# Designing a nanobody against a beta-lactamase hydrolase-like protein

The target is a beta-lactamase hydrolase-like protein phosphatase-like domain-containing protein from Alphaproteobacteria.

Target sequence: MTDFRRVTDDLSVSPQIRVEDVEEAARQGFRTIINNRPDGETPDQPPSREIEAAAQAAGLAYFHIPVTGGPTPQQVETTGKVLADAARPVLAFCRSGTRSIVTWSLCQAASGARPRDELVELGRQAGYDLSGVLGG

Starting nanobody (the binder, numbered sequentially along its chain): QVQLQESGGGLVQAGGSLRLSCAASGRTFDIFIVAWFRQTPGKEREFVAAITTRLGLTLYADSVKGRLTISRGNAKNTVSLQMNVLKPDDTAVYYCAARTMRGDVISDYWGQGTQVTVSS

The two are predicted to dock like this:
């Protein structure tokens, strides 16, 4: 069973997906997958390359932007460029979805697209506490 | 693992300025955001401002925009809050907070607070 958590019309986040979940993402209408999880965090983790192959077979764009902790300026910049240019809606994942939604929220704050209070509420509705990430 | 110490509080006339400082020690590498909160007796802590340590992205509560500025301090592992055009309503204990993130694990640390009193 998939656990795709809607944040906005254009973005959902998820805990680690399996290779077979990629077809379900395509069926639900996702056009792009962002993987924010470094390879090799746990022994049972699907490698990025296997999820990429499944995404290509299903006609989805795929980006591997690994984040190990608090996102770096380069990771936020890269993610912002992908979000601006990629086909929507986007599914982003890491181990729990936390790094994915944190990185996205920093992109939104950096561009001024959404104010802090809105980002915190969107996070809450998706099951994440961004108040601490965004100072609250 | 992280200790925070605020300084720079005190008594100031309305319209005046103060500069608060927050010094972090311990395992500071994992800190990715530092924030200021304030609290008056009988009220909940209120977010004031935040800065991301690597990006330098700043966020402000609407009530303080244009008057307060958060920045990296001159000293290593410090963050400053420049407070201008102070109003009696800015009277509060100001707390520094730091958030660390390792993988998906987030932890919060708080300082002891520094009093700011703005007289009319």
């Amino acid at each position: 069973m998939t656990d795709f958590r809607r944040v906005t019309d254009d973005l959902s986040v998820s805990p680690q997906i399996r290779v077979e979940d990629v077809e379900e993402a395509a069926r639900q209408g996702f056009r792009t997958i962002i993987n924010n999880r470094p390879d090799g965090e746990t022994p049972d983790q699907p490698p990025s390359r296997e999820i990429e192959a499944a995404a290509q077979a299903a006609g989805l764009a795929y980006f591997h932007i690994p984040v190990t902790g608090g996102p770096t300026p380069q990771q936020v910049e890269t993610t912002g460029k992908v979000l601006a240019d990629a086909a929507r809606p986007v599914l982003a994942f890491c181990r729990s979805g936390t790094r994915s939604i944190v990185t996205w929220s920093l992109c939104q704050a950096a561009s001024g697209a959404r104010p802090r209070d809105e980002l915190v509420e969107l996070g809450r509705q998706a099951g994440y506490d961004l108040s601490g990430v965004l100072g609250g | 693992q992280v200790q925070l110490q605020e300084s720079g509080g005190g008594l100031v006339q309305a319209g005046g300025s103060l500069r608060l400082s927050c010094a972090a020690s311990g395992r500071t590498f994992d800190i990715f955001i530092v924030a200021w909160f304030r609290q008056t007796p009988g009220k909940e802590r209120e977010f004031v401002a935040a800065i991301t340590t690597r990006l330098g992205l700043t966020l402000y509560a609407d009530s303080v925009k244009g008057r307060l500025t958060i920045s990296r301090g001159n000293a290593k592992n410090t963050v400053s809050l420049q407070m201008n055009v102070l109003k009696p309503d800015d009277t509060a204990v100001y707390y520094c907070a730091a958030r660390t993130m390792r993988g998906d694990v987030i932890s919060d640390y708080w300082g002891q607070g520094t009093q700011v009193t703005v007289s009319s």

All structures and binding outcomes here are predicted, not measured.

## Mutant 1

Q: Binder Leu55 in CDR2 rests against target Pro73, Val76 and Leu106, and Gly103 in CDR3 forms a backbone hydrogen bond with target Thr68. What does p.Leu55Glu/p.Gly103Asn do?

A: It ranks lower than the starting design, which is kept. No reliable binding pose emerges. A charge probably suits Leu55's hydrophobic patch poorly, though either substitution could be responsible.

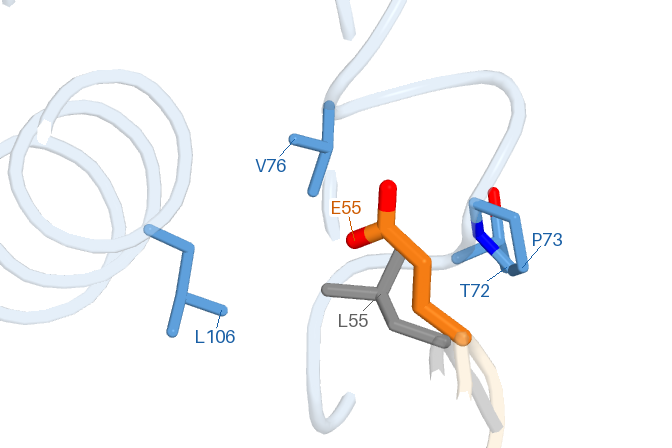
The p.Leu55Glu substitution near target Pro73, Val76 and Leu106, with the old side chain gray, the new one orange and target residues blue. Throughout, dashed lines are the polar contacts of just the one model drawn; the description keeps to bonds found in a majority of the models.

## Mutant 2

Q: In CDR3, Met101 touches target Gly69, Gly70, Thr98, Arg99 and Val102. Asp104 lies against target Arg95, Ser96 and Thr98, hydrogen-bonding to Ser96 and forming a salt bridge with Arg99. How does p.Met101Leu/p.Asp104Ser fare?

A: It is a far poorer predicted binder and is dropped. The model cannot place it confidently. Serine cannot form the salt bridge, and branched leucine may fit less well than flexible methionine.

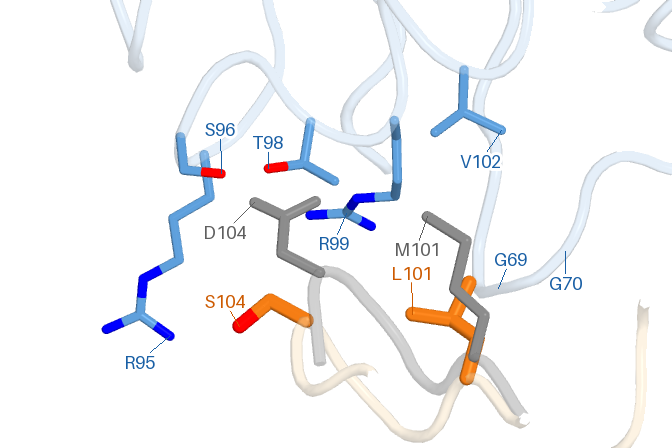
The p.Met101Leu/p.Asp104Ser substitutions overlaid on the earlier pose, near target Gly69, Gly70, Ser96 and Arg99.

## Mutant 3

Q: What happens with p.Met101Asp alone, where methionine reaches between the target's Gly69–Gly70 loop and the helix carrying Val102?

A: Binding is predicted to weaken greatly, so Met101 stays. The pose becomes uncertain. Despite the nearby target Arg99, a short, charged side chain seems unable to replace a long, nonpolar one.

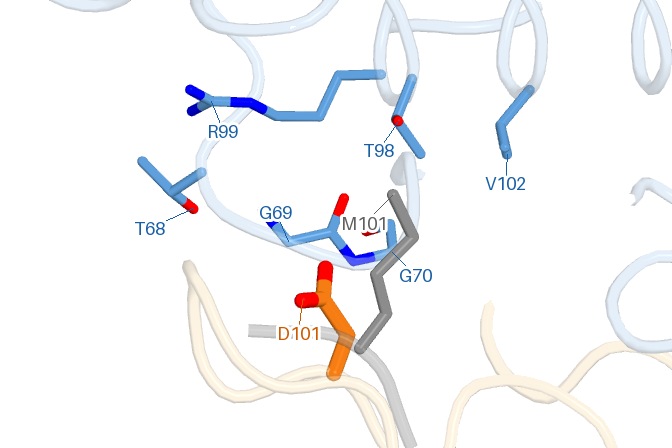
The p.Met101Asp substitution overlaid on the earlier pose, near target Gly69, Gly70, Arg99 and Val102.

## Mutant 4

Q: Phe32 in CDR1 contacts target Gly70 and Val133, while Asp104 bonds to target Ser96 and Arg99. Where does p.Phe32Tyr/p.Asp104Asn rank?

A: Far lower, and it is set aside. It has no dependable pose. Asparagine keeps aspartate's shape without its charge, so the salt bridge is a plausible casualty, but tyrosine's effect is not separated.

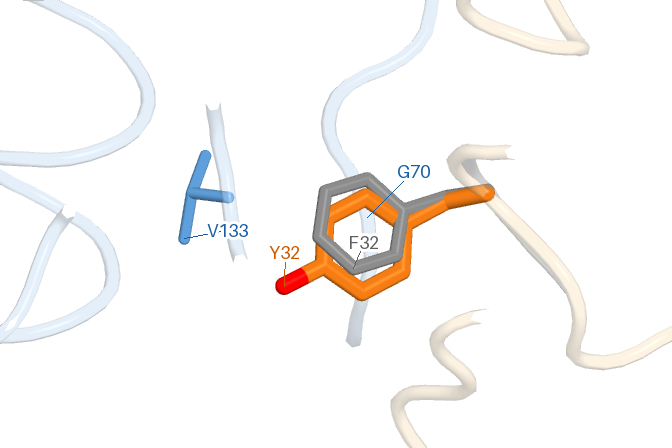
The p.Phe32Tyr substitution overlaid on the earlier pose, near target Gly70 and Val133.

## Mutant 5

Q: Phe32 meets target Gly70 and Val133, Gly103 bonds to target Thr68, and Ile106 in CDR3 touches target Thr98. What follows from p.Phe32Met/p.Gly103Arg/p.Ile106Val?

A: The trio is predicted to destabilize the complex severely and is discarded. No convincing placement is found. Arginine may crowd the close backbone approach that glycine allows, though losing the aromatic ring or trimming isoleucine could also matter.

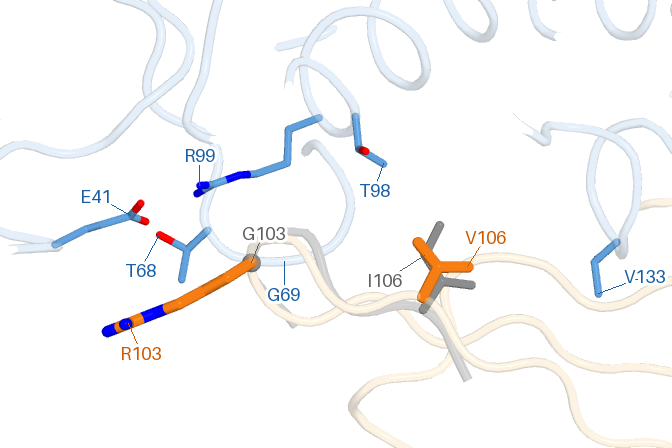
The p.Gly103Arg/p.Ile106Val substitutions near target Glu41, Thr68, Thr98 and Arg99.

## Mutant 6

Q: How does p.Phe32Met/p.Asp104Glu compare, replacing the ring beside target Gly70 and Val133 and lengthening the acid that engages target Ser96 and Arg99?

A: It ranks far lower, leaving the starting design in place. Its pose is unresolved. Glutamate keeps the charge but may overshoot aspartate's hydrogen-bond partners; methionine may share the blame.

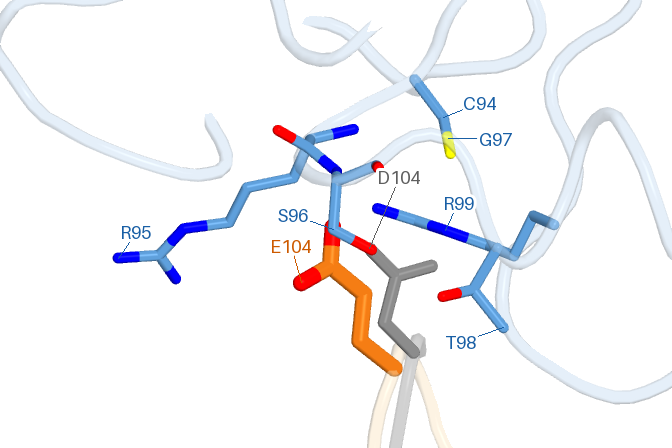
The p.Asp104Glu substitution near target Arg95, Ser96, Thr98 and Arg99.

## Mutant 7

Q: Gly56 in CDR2 makes no consistent contact with the target. What is the effect of p.Gly56Thr?

A: It is predicted to strengthen binding, and this becomes the best design so far. Thr56 makes no consistent contact either, so contacts do not explain the gain. It might stiffen the loop between binder Leu55 and Leu57.

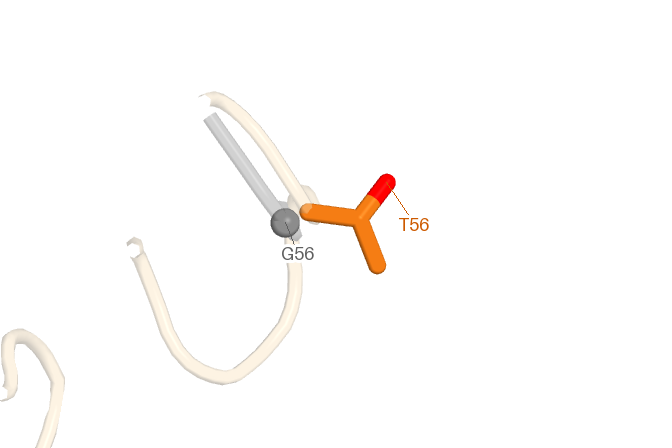
The p.Gly56Thr substitution, with no target residue close enough to draw.

## Mutant 8

Q: Phe32 now touches target Gly70, Pro71, Val102 and Val133, and Thr52 in CDR2 grazes target Leu106. Binder Arg99 in CDR3 hydrogen-bonds to the backbone of target Asp129 and contacts Gly132 and Val133. What does p.Phe32Tyr/p.Thr52Val/p.Arg99Phe do?

A: The result is a better predicted binder, and all three substitutions carry forward. Tyr32 contacts target Gly70, Pro71 and Leu106 and hydrogen-bonds to the Pro71 backbone. Val52 still only grazes target Leu106, and Phe99 keeps just the contact with target Gly132. Binder Ile106 shifts from target Thr98 to Val133, while Met101 loses target Thr98 and Arg99.

The new hydrogen bond may help, but no substitution is isolated. Tyrosine's acceptability here points toward Asn104 as the problem in mutant 4.

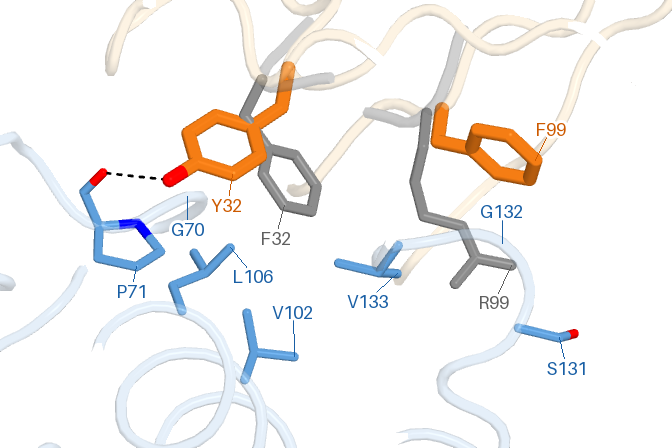
The p.Phe32Tyr/p.Arg99Phe substitutions near target Gly70, Pro71, Leu106, Gly132 and Val133.

## Mutant 9

Q: Leu59 in CDR2 leans on target Leu134. How does p.Leu59Pro fare?

A: Predicted binding weakens sharply, and Leu59 is retained. Pro59 only brushes target Arg116 and Leu134, and binder Ile106 loses target Val133. Proline probably gives up hydrophobic reach and may distort the binder's backbone.

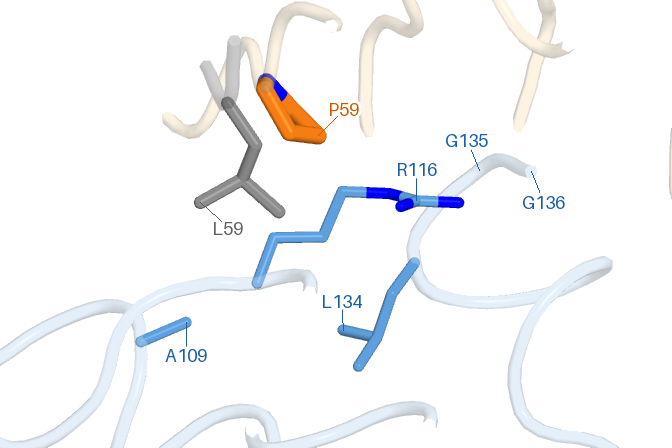
The p.Leu59Pro substitution near target Arg116, Leu134 and Gly135.

## Mutant 10

Q: Leu55 covers target Pro73, Val76 and Leu106, and Met101 touches target Gly69, Gly70 and Val102. What comes of p.Leu55Asn/p.Met101Gln?

A: The mutant ranks far lower and is not kept. No trustworthy pose results. Both substitutions put polar amides against largely nonpolar surfaces, which may shed water without finding replacement hydrogen bonds.

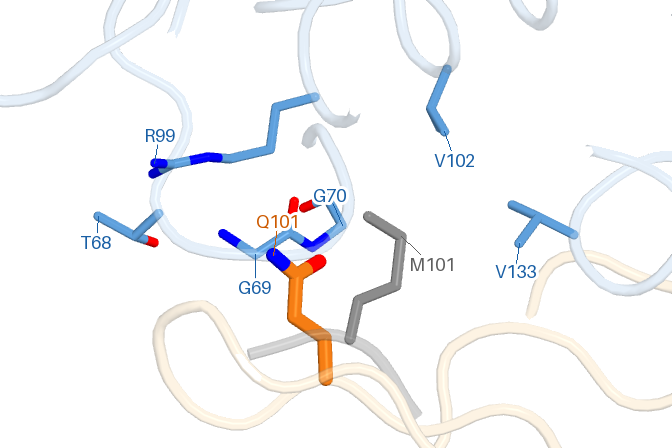
The p.Met101Gln substitution overlaid on the earlier pose, near target Gly69, Gly70 and Val102.

## Mutant 11

Q: Tyr32 contacts target Gly70, Pro71 and Leu106 and bonds to the Pro71 backbone, while Leu57 in CDR2 touches target Ala109. Where does p.Tyr32Phe/p.Leu57Met rank?

A: Lower, so mutant 8 remains the best design so far. Phe32 touches target Gly70 and Val133 and lacks the hydrogen bond. Met57 spreads across target Leu106, Ala109 and Ala110, and Met101 regains target Arg99. The lost bond may outweigh these added contacts, although Met57 itself could be unfavorable.

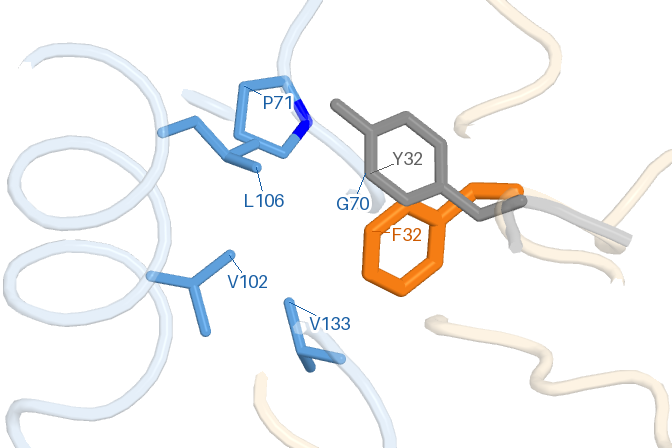
The p.Tyr32Phe substitution near target Gly70, Pro71, Leu106 and Val133.

## Mutant 12

Q: What does p.Met101Lys do at the contact with target Gly69, Gly70 and Val102?

A: It is predicted to destabilize the complex greatly and is dropped. The binder cannot be placed reliably. Lysine is long and flexible like methionine, but charged. Since aspartate also fared badly, this site probably resists burying either charge.

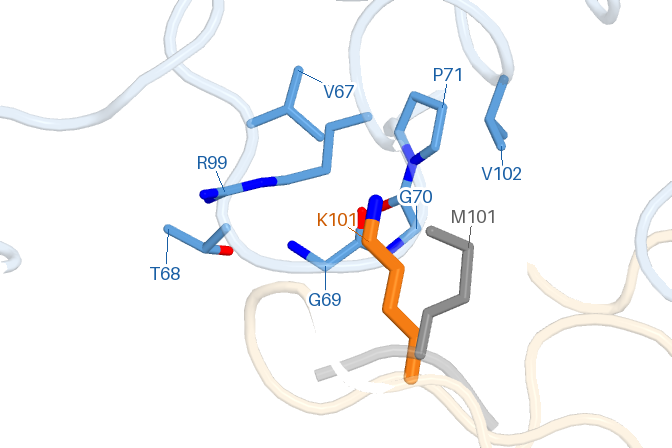
The p.Met101Lys substitution overlaid on the earlier pose, near target Gly69, Gly70, Arg99 and Val102.

## Mutant 13

Q: Ile33 in CDR1 sits against target Val133. How does p.Ile33Phe compare?

A: It is a poorer predicted binder and is not adopted. Phe33 touches the same residue, so the contacts offer no explanation. The ring may simply be too bulky.

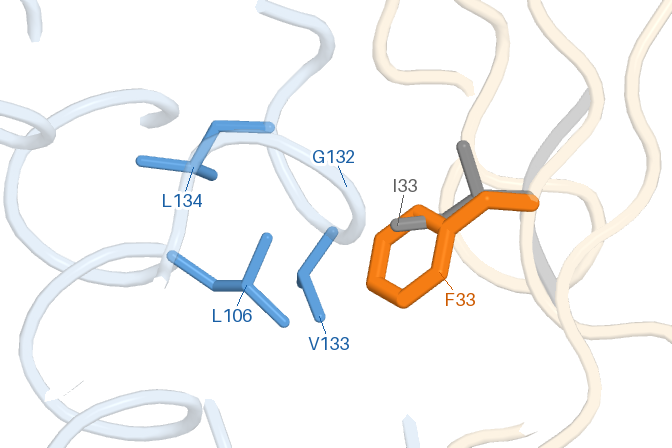
The p.Ile33Phe substitution near target Leu106, Val133 and Leu134.

## Mutant 14

Q: Ile33 contacts target Val133, and Arg54 in CDR2 hydrogen-bonds to the backbone of target Gly70. What happens with p.Ile33Val/p.Arg54Pro?

A: The pair ranks higher and becomes the best design so far. Val33 keeps target Val133, while Pro54 loses the hydrogen bond and just skims target Pro73. Binder Val52 now settles against target Leu106, and Leu59 reaches target Arg116. Smaller side chains or a stiffer CDR2 may allow a closer fit, but neither substitution can be credited alone.

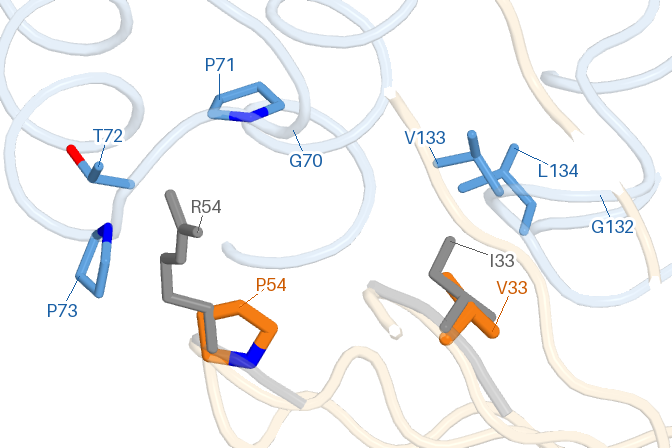
The p.Ile33Val/p.Arg54Pro substitutions near target Gly70, Pro73 and Val133.

## Mutant 15

Q: Pro54 skims target Pro73, Leu55 covers target Pro73, Val76 and Leu106, and Arg102 in CDR3 lightly touches target Thr68 and Gly69. What is the effect of p.Pro54Arg/p.Leu55Ile/p.Arg102Pro?

A: It is predicted to weaken binding and is set aside. Arg54 restores the bond to target Gly70 and contacts Thr72 and Pro73, and Asp104 picks up target Arg95. However, Ile55 misses target Val76, and Pro102 makes no lasting contact. Thinner coverage of the hydrophobic patch or altered loop shapes could account for the decline.

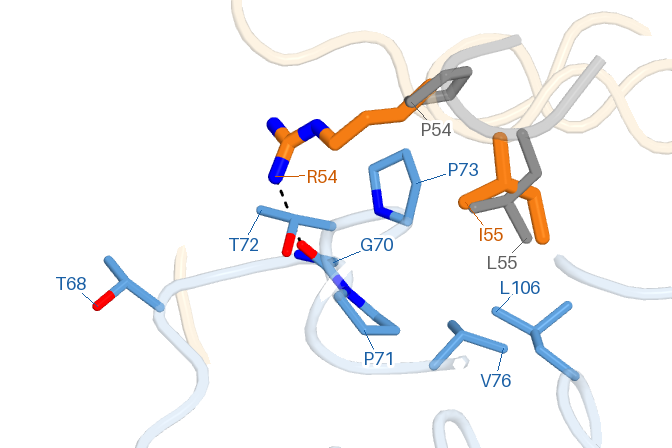
The p.Leu55Ile/p.Pro54Arg substitutions near target Gly70, Thr72, Pro73, Val76 and Leu106.

## What the predictions favor

Mutant 14 is the best design overall, carrying p.Phe32Tyr/p.Ile33Val/p.Thr52Val/p.Arg54Pro/p.Gly56Thr/p.Arg99Phe. It ranks far higher than the start, and its interface is confidently predicted.

Final sequence: QVQLQESGGGLVQAGGSLRLSCAASGRTFDIYVVAWFRQTPGKEREFVAAIVTPLTLTLYADSVKGRLTISRGNAKNTVSLQMNVLKPDDTAVYYCAAFTMRGDVISDYWGQGTQVTVSS

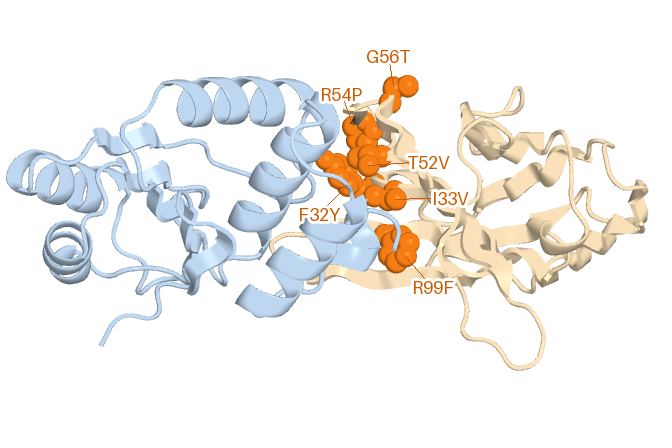
The whole final complex, with the target pale blue, the binder pale orange and side chains that differ from the start as orange spheres.

In CDR3, the predictions favor Met101 against target Gly69, Gly70, Arg99 and Val102, Gly103 for the backbone bond to target Thr68, and Asp104 for bonding to target Ser96 and Arg99. The evidence is most direct for Met101, since the other two were only changed alongside other substitutions.

The target's helical surface appears to want nonpolar partners. Binder Leu55 covers Pro73, Val76 and Leu106; Val52 meets Leu106; Leu57 meets Ala109 and Ala110; and Leu59 meets Arg116 and Leu134. Binder Phe99 and framework Phe37 and Phe47 add contacts around target Gly132, Gly135 and Gly136.

In CDR1, the favored combination is Tyr32, hydrogen-bonded to target Pro71, and a compact aliphatic residue at 33 against target Val133. Thr56 helps without steady contact, and Pro54 is accommodated.

The predictions argue against a charge at binder position 101, proline at 59 and a bulky ring at 33. More tentatively, they argue against polar residues at 55 or 101, adding a side chain at 103, and changing the charge or length of Asp104.